# How a minibinder fits 5-formyltetrahydrofolate cyclo-ligase

The starting design is a helical minibinder of 69 residues that sits against several loops of its target, 5-formyltetrahydrofolate cyclo-ligase from Bacillaceae. All structures here are modelled, so every binding effect is a prediction rather than a measurement.

Target sequence: MDKTELRKSMIAYLKSLDAREKQNIEEKLHARLFSSNLWNHAKTIGITVSQGFEWDTKPIIETGWGQGKTVCVPKCVPEEKKLLFYRLDLFGQLEKSFFNLLEPKTNETEQVDKQKIDLLVVPGLVFNTKGYRIGFGGGYYDRFLADFPNDTVSLVYSEQIREDLPLQSYDIAVKHIVTENGILK

Starting binder: MTDKEIEEILKVISPGAEEDFGVGAGDVAAMDREERIALLRKLLKKHPEFKPSEEQIKEMADYLKRKLS

The two are predicted to dock like this:
């Protein structure tokens, strides 16, 4: 199955989960993350603001704030094909853009240098057990990870795992995978 | 078109994607180019104040790929 078919198949699967199923999976994924040494030792977290069929990151952001962590969220810079991360202290610092995309208001938030992010929570659609992933195809995280010096983790439901991913030489694996059943790596 | 000009049009037309088709940013990010062009044409039909050329629609589709993927 090529990357496009894998993406569409997985999105269809994730959308097929009713709200109760999705919430049960999210609670398990969140609990596994919060109990990990990765999370507990990290002072600055990089994480997306999820939407739609994605696993909800809002409770993760809130938990980080409640524990005194710095939480940073990305904004894409399409001209340069890169991600910049901004410290988010409250959800009111987000602005909606087209297709309900949520991004930090850059006039109300401070950019955080890549090397200051202790733990990056990396999104993806399909993963293998070695930490390689199929994302949305723009390569933003692969480029970001090329010189990212610290820990990376993805929250992955077991149904998102496939061993036969079509990978390229520039794909970069995440260091850790948290599933609903525990930490795979 | 400039990225700012594209963004201004997208902000006006994109609410129809979820309302009419159940399509959000993640869906658009996973589309191929022809699917994004087709979506943009559907959305633009409801907004006759915008009359982008076919080349401009292609530029908008390519911008969505860069921004949302």
């Amino acid at each position: 199955m090529d990357k496009t078919e894998l993406r569409k198949s997985m999105i269809a699967y994730l959308k097929s989960l009713d709200a109760r199923e999705k919430q049960n999976i999210e609670e398990k994924l969140h609990a596994r993350l919060f109990s990990s040494n990765l999370w507990n030792h990290a002072k600055t977290i990089g994480i997306t603001v999820s939407q739609g069929f994605e696993w909800d990151t809002k409770p993760i952001i809130e938990t980080g704030w409640g524990q005194g962590k710095t939480v940073c969220v990305p904004k894409c810079v399409p001209e340069e094909k890169k991600l910049l991360f901004y410290r988010l202290d409250l959800f009111g610092q987000l602005e909606k853009s087209f297709f309900n995309l949520l991004e930090p208001k850059t006039n109300e938030t401070e950019q955080v240098d890549k090397q200051k992010i202790d733990l990056l929570v990396v999104p993806g659609l399909v993963f293998n057990t070695k930490g390689y992933r199929i994302g949305f195809g723009g390569g933003y995280y692969d480029r970001f990870l090329a010189d990212f010096p610290n820990d990376t983790v993805s929250l992955v439901y077991s149904e998102q795992i496939r061993e036969d991913l079509p990978l390229q030489s520039y794909d970069i694996a995440v260091k850790h995978i948290v599933t609903e059943n525990g930490i795979l790596k | 078109m400039t990225d700012k000009e594209i963004e201004e049009i997208l902000k006006v037309i994109s609410p129809g994607a979820e309302e009419d088709f159940g399509v959000g940013a993640g869906d658009v990010a996973a589309m191929d180019r022809e699917e994004r062009i087709a979506l943009l044409r559907k959305l633009l039909k409801k907004h006759p104040e915008f009359k982008p050329s076919e080349e401009q629609i292609k530029e908008m589709a390519d911008y969505l790929k860069r921004k949302l993927s």

The binder gathers around two aromatic loop residues of the target, F98 and F99. Binder L10, Y63 and L68 lie against the first, A17, V28, L39 and L43 against the second, and L64 touches both. Binder D27, E35 and K67 form salt bridges with target K15, K8 and E103, respectively. Each step mutates the current lead, the best design so far.

## The aromatic pair and the target's K15

Does L39I+L68I hurt or help binding? It is predicted to hurt. Binder position 39 loses its hold on target F99, while I68 keeps target F98 but trades L101 for F99. Isoleucine branches closer to the backbone than leucine and may fit less well, though neither mutation is tested alone.

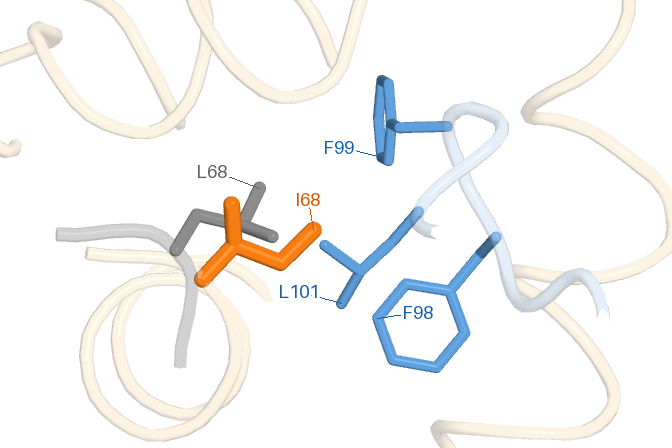
Binder L68I, with the old side chain in gray, the new one in orange, and target F98, F99 and L101 in blue. Dashes in these pictures mark polar contacts in a single prediction; a bond that most other predictions lack is treated as absent in the text.

In your view, does L39A+S69V make the binder stick better? No, modelled binding gets worse. Binder V69 keeps the backbone hydrogen bond to target G138 but shifts from F136 to G137 and G138. Binder A39 has no steady contact, and E18 and L68 lose target N100 and L101, respectively. Both replacements of L39 give up target F99, which suggests that leucine's reach matters.

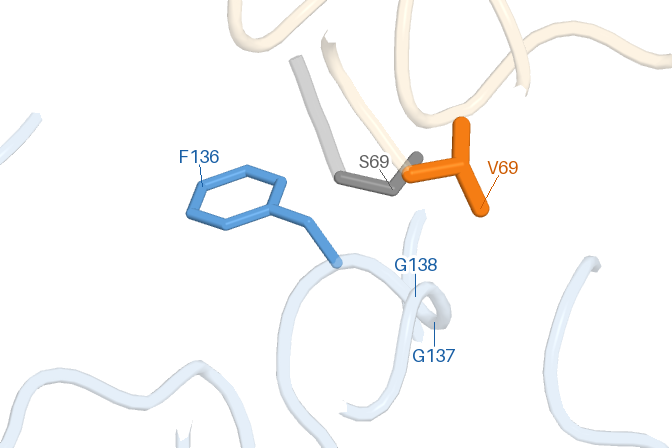
Binder S69V beside target F136, G137 and G138.

True or false: L10A+D27T would favor binding? False; the prediction is far worse. Binder A10 still touches target F98, but binder Y63 no longer does, and T27 offers target K15 a hydrogen bond in place of a salt bridge. Thinner cover on the ring and the missing charge could both contribute.

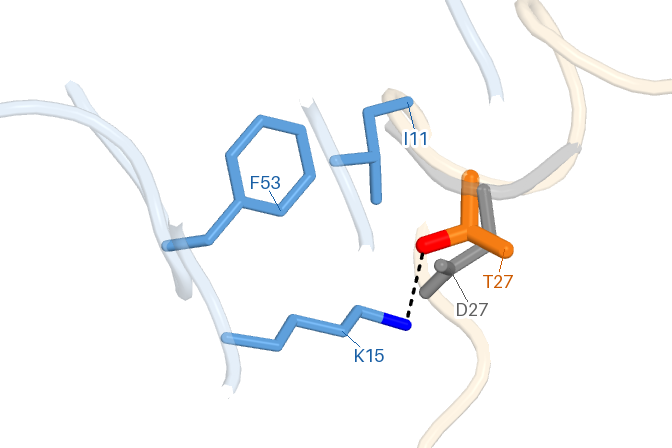
Binder D27T with target I11, K15 and F53.

Can you tell whether D27I alone improves or worsens binding? It worsens it in the model. Isoleucine rests against target K15 and F53 but cannot form aspartate's salt bridge. Nonpolar contact apparently does not repay the loss of a negative charge beside this lysine.

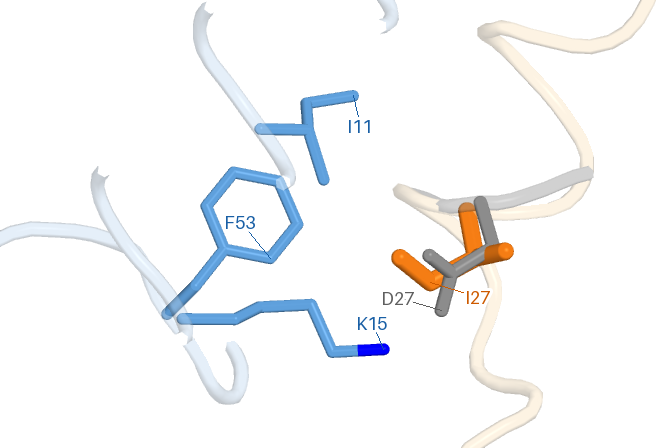
Binder D27I with target I11, K15 and F53.

Is there any binding penalty from E7D+A25E+A29S? Yes, a large predicted one. The shorter binder D7 only grazes target F98, while S29 keeps the contact with target F136. Binder position 25, formerly marginal, gains target L101 and a backbone hydrogen bond to F99, but brings a negative charge near target E54. Binder S14 and A17 also stop packing against target F99. Repulsion and a disturbed fit are both plausible causes, and the starting design remains the current lead.

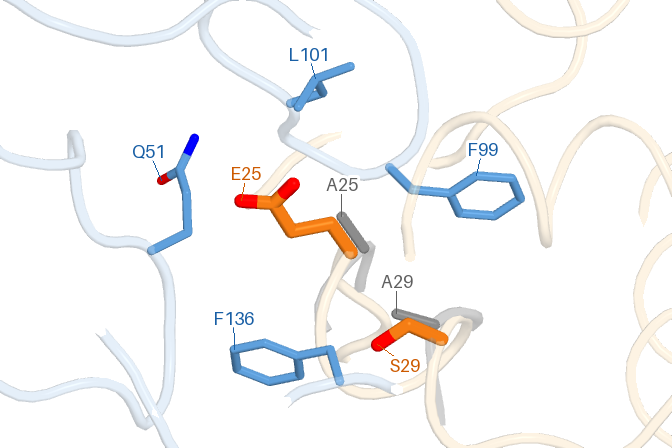
Binder A25E+A29S among target Q51, F99, L101 and F136.

## The flanks around the target's P78 and F136

What happens to binding if we go with D3Y? It is predicted to improve, and this becomes the current lead. Binder D3 sits near the like charge of target E79, whereas tyrosine lies against both P78 and E79. Binder R66 also gains hydrogen bonds to the backbone of those two residues and contact with target K81. The benefit probably comes from replacing repulsion with a snug surface.

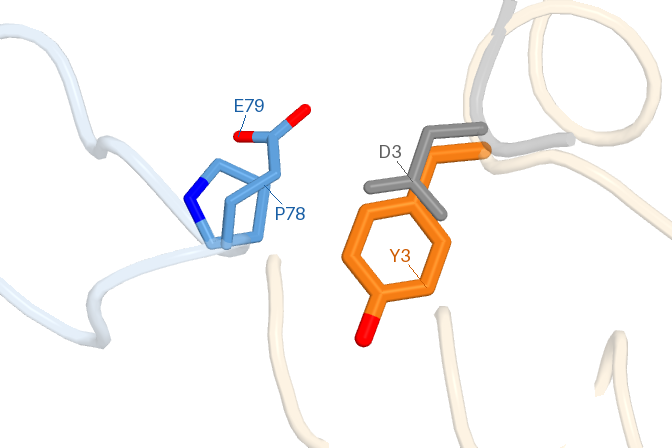
Binder D3Y next to target P78 and E79.

Would you say D27E+A30V hurts or helps? It helps computed binding, and both mutations are carried forward. Binder E27 preserves the salt bridge to target K15, and its longer chain also leans on K15 and F53. Where binder A30 hardly reaches the target, valine meets R7, I11 and F136. Each seems to add packing without sacrificing charge, though their shares cannot be separated.

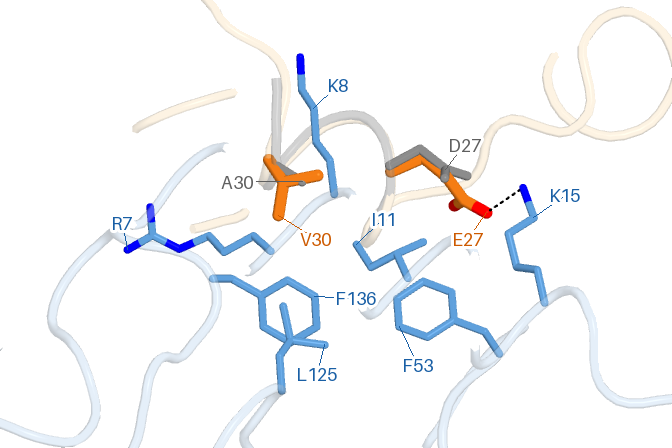
Binder D27E+A30V with target R7, I11, K15, F53 and F136 among the surrounding residues.

Does V28F+R66L make the binder hold on better? No, predicted binding weakens. Binder L66 still touches target P78 and K81 but lacks arginine's hydrogen bonds to the P78 and E79 backbone. Binder F28 contacts target F99 as valine does, yet binder L39 and L43 both lose that ring. The bulky phenylalanine may be crowding them out.

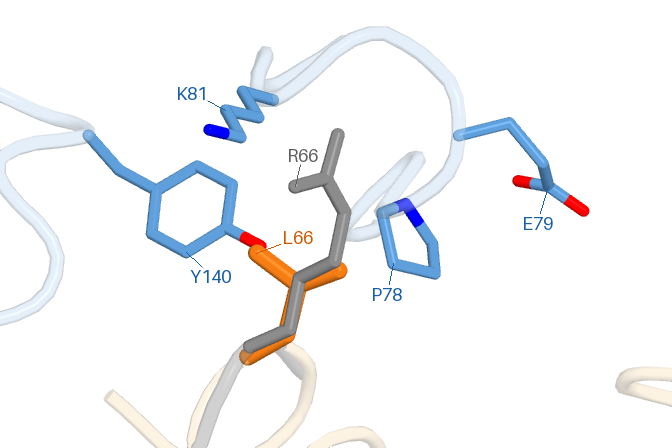
Binder R66L with target P78, E79, K81 and Y140.

True or false: relative to the current lead, G26R+D32T+S69G would favor binding? True, according to the model, and all three join the current lead. Binder G26 makes scant contact, but arginine reaches target F53, E54 and F136 and forms a salt bridge with E54. Binder T32 merely brushes target K8, while G69 gives up packing against target G137 and keeps its backbone bond to G138. Binder V23 and A25 also gain target F99 and L101, respectively. The new salt bridge is an appealing explanation, but no variant isolates it.

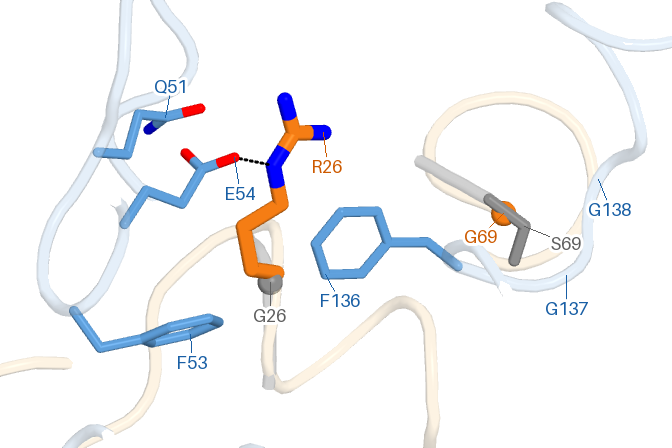
Binder G26R+S69G with target Q51, F53, E54, F136, G137 and G138.

## The nonpolar center

Does V30D+L64I+L68E carry any binding penalty? Yes, the computed penalty is large. Binder D30 keeps target R7 but loses I11 and F136. Binder I64 and E68 both let go of target F98, and E68 scarcely reaches target L101. Carboxylates are costly to remove from water, so they probably suit these oily surfaces poorly.

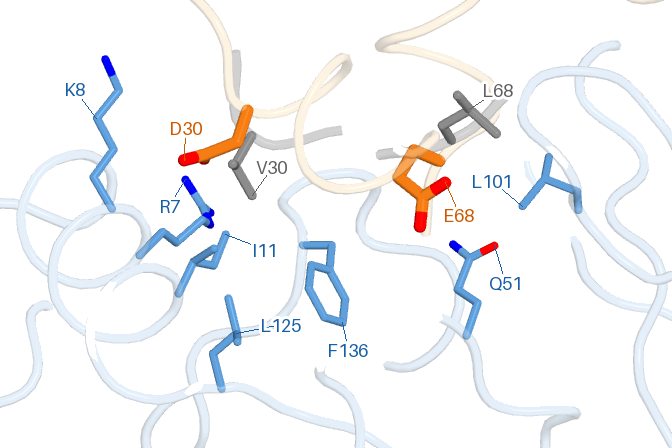
Binder V30D+L68E with nearby target residues including R7, I11, L101 and F136.

What happens with L10I by itself? Predicted binding gets much weaker. Binder I10 keeps leucine's contact with target F98 and adds F99, while binder L68 loses target L101. These contacts do not explain so large a drop. Isoleucine's shape or lower preference for helices may unsettle the fit.

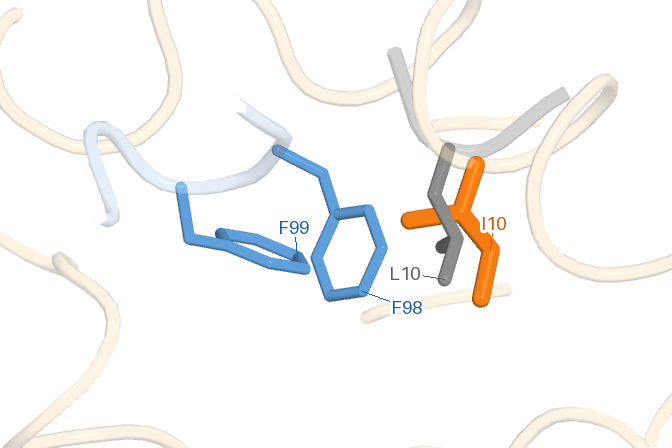
Binder L10I against target F98 and F99.

Does L10I+A17G+R66P hurt or help? It hurts modelled binding badly. Binder I10 stays on target F98, but G17 loses target F99. Binder P66 retains only the backbone hydrogen bond to target Y140, giving up P78, E79 and K81. Glycine and proline both tend to destabilize helices, although L10I could be enough to account for the result.

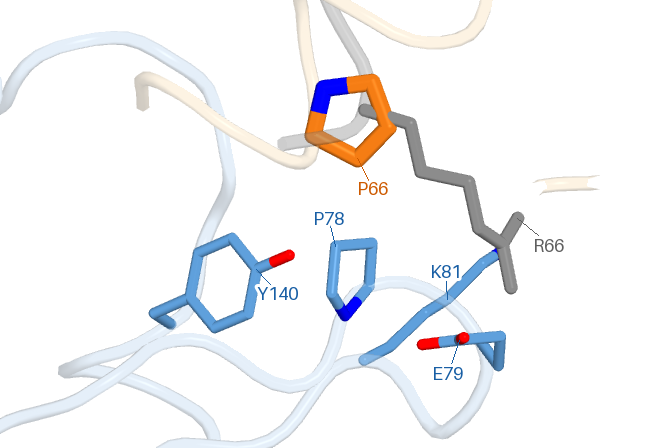
Binder R66P with target P78, E79, K81 and Y140.

## The charged rim

Would you expect A17Q+V23E+E27R to make the binder stick better? The prediction says no, binding worsens. Binder Q17 moves from target F99 to N100, and binder E23 loses target F99 with no steady replacement. Binder R27 gives up both the salt bridge to target K15 and the contact with F53. This fits a preference for an acid at position 27, though lost cover on target F99 may matter too.

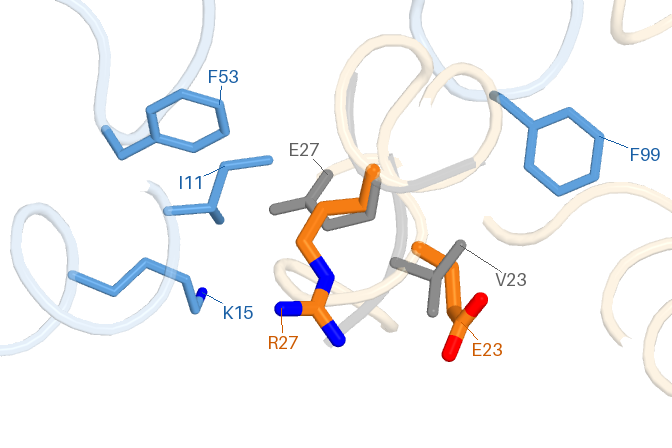
Binder V23E+E27R with target I11, K15, F53 and F99.

True or false: Y3H+R26H+E27D would favor binding? False; it is expected to disfavor it. Binder H3 hydrogen-bonds to target E79 but loses P78. Binder H26 keeps arginine's neighbors, with a hydrogen bond to target E54 replacing the salt bridge. Binder D27 still pairs with target K15 but lacks glutamate's packing. Each replacement is smaller, so lost reach may be the common cost.

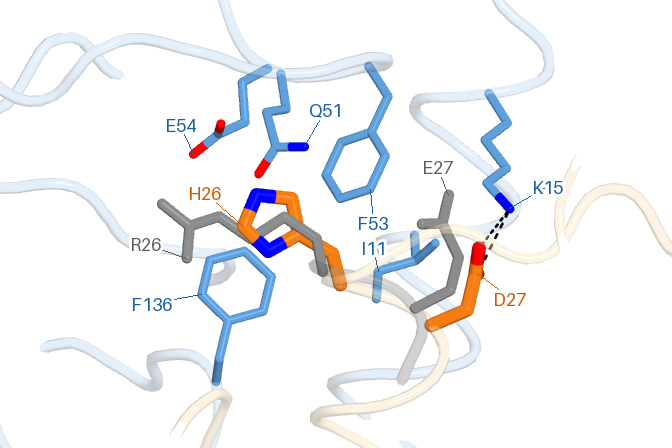
Binder R26H+E27D with target I11, K15, Q51, F53, E54 and F136.

Can you tell whether K65R improves or worsens binding? Neither; it looks about neutral in the model, and the current lead keeps its lysine. Binder K65 lies near the like charge of target R7, whereas arginine hydrogen-bonds to the backbone of target G137. The contacts leave it unclear why this brings no benefit.

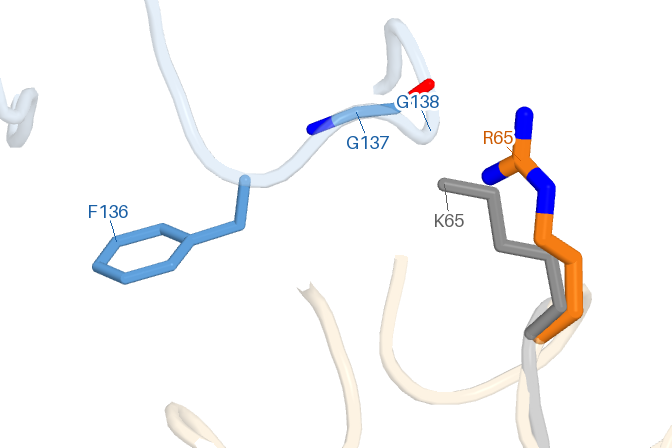
Binder K65R beside target F136, G137 and G138.

## The whole interface

The best design overall carries D3Y+G26R+D27E+A30V+D32T+S69G. It is predicted to bind far better than the start, and its interface is modelled with confidence.

Final binder: MTYKEIEEILKVISPGAEEDFGVGAREVAVMTREERIALLRKLLKKHPEFKPSEEQIKEMADYLKRKLG

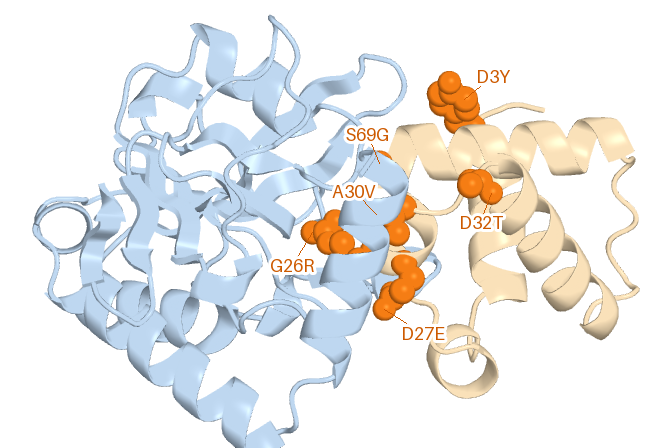
The final complex, with the target in pale blue, the binder in pale orange and side chains that differ from the start as orange spheres.

The predictions favor a closely fitted nonpolar cradle for target F98 and F99, with leucines at binder positions 10, 39, 43, 64 and 68, supported by the smaller A17, V23 and V28. Around it, they favor binder tyrosine 3 against target P78 and E79, arginine 66 bonding to that loop's backbone, and valine 30 against target I11 and F136. Long, complementary charges do best at the rim, with binder R26 facing target E54 and binder E27 facing target K15. Binder position 69 bonds through its backbone and appears to need no side chain.

The predictions argue against removing the acid at binder position 27 or swapping leucine for isoleucine at 10, both tested alone. Combined mutations also caution against acids at binder positions 23, 25, 30 and 68, a bulky ring at 28, shorter reach at 39, and helix breakers at 17 and 66.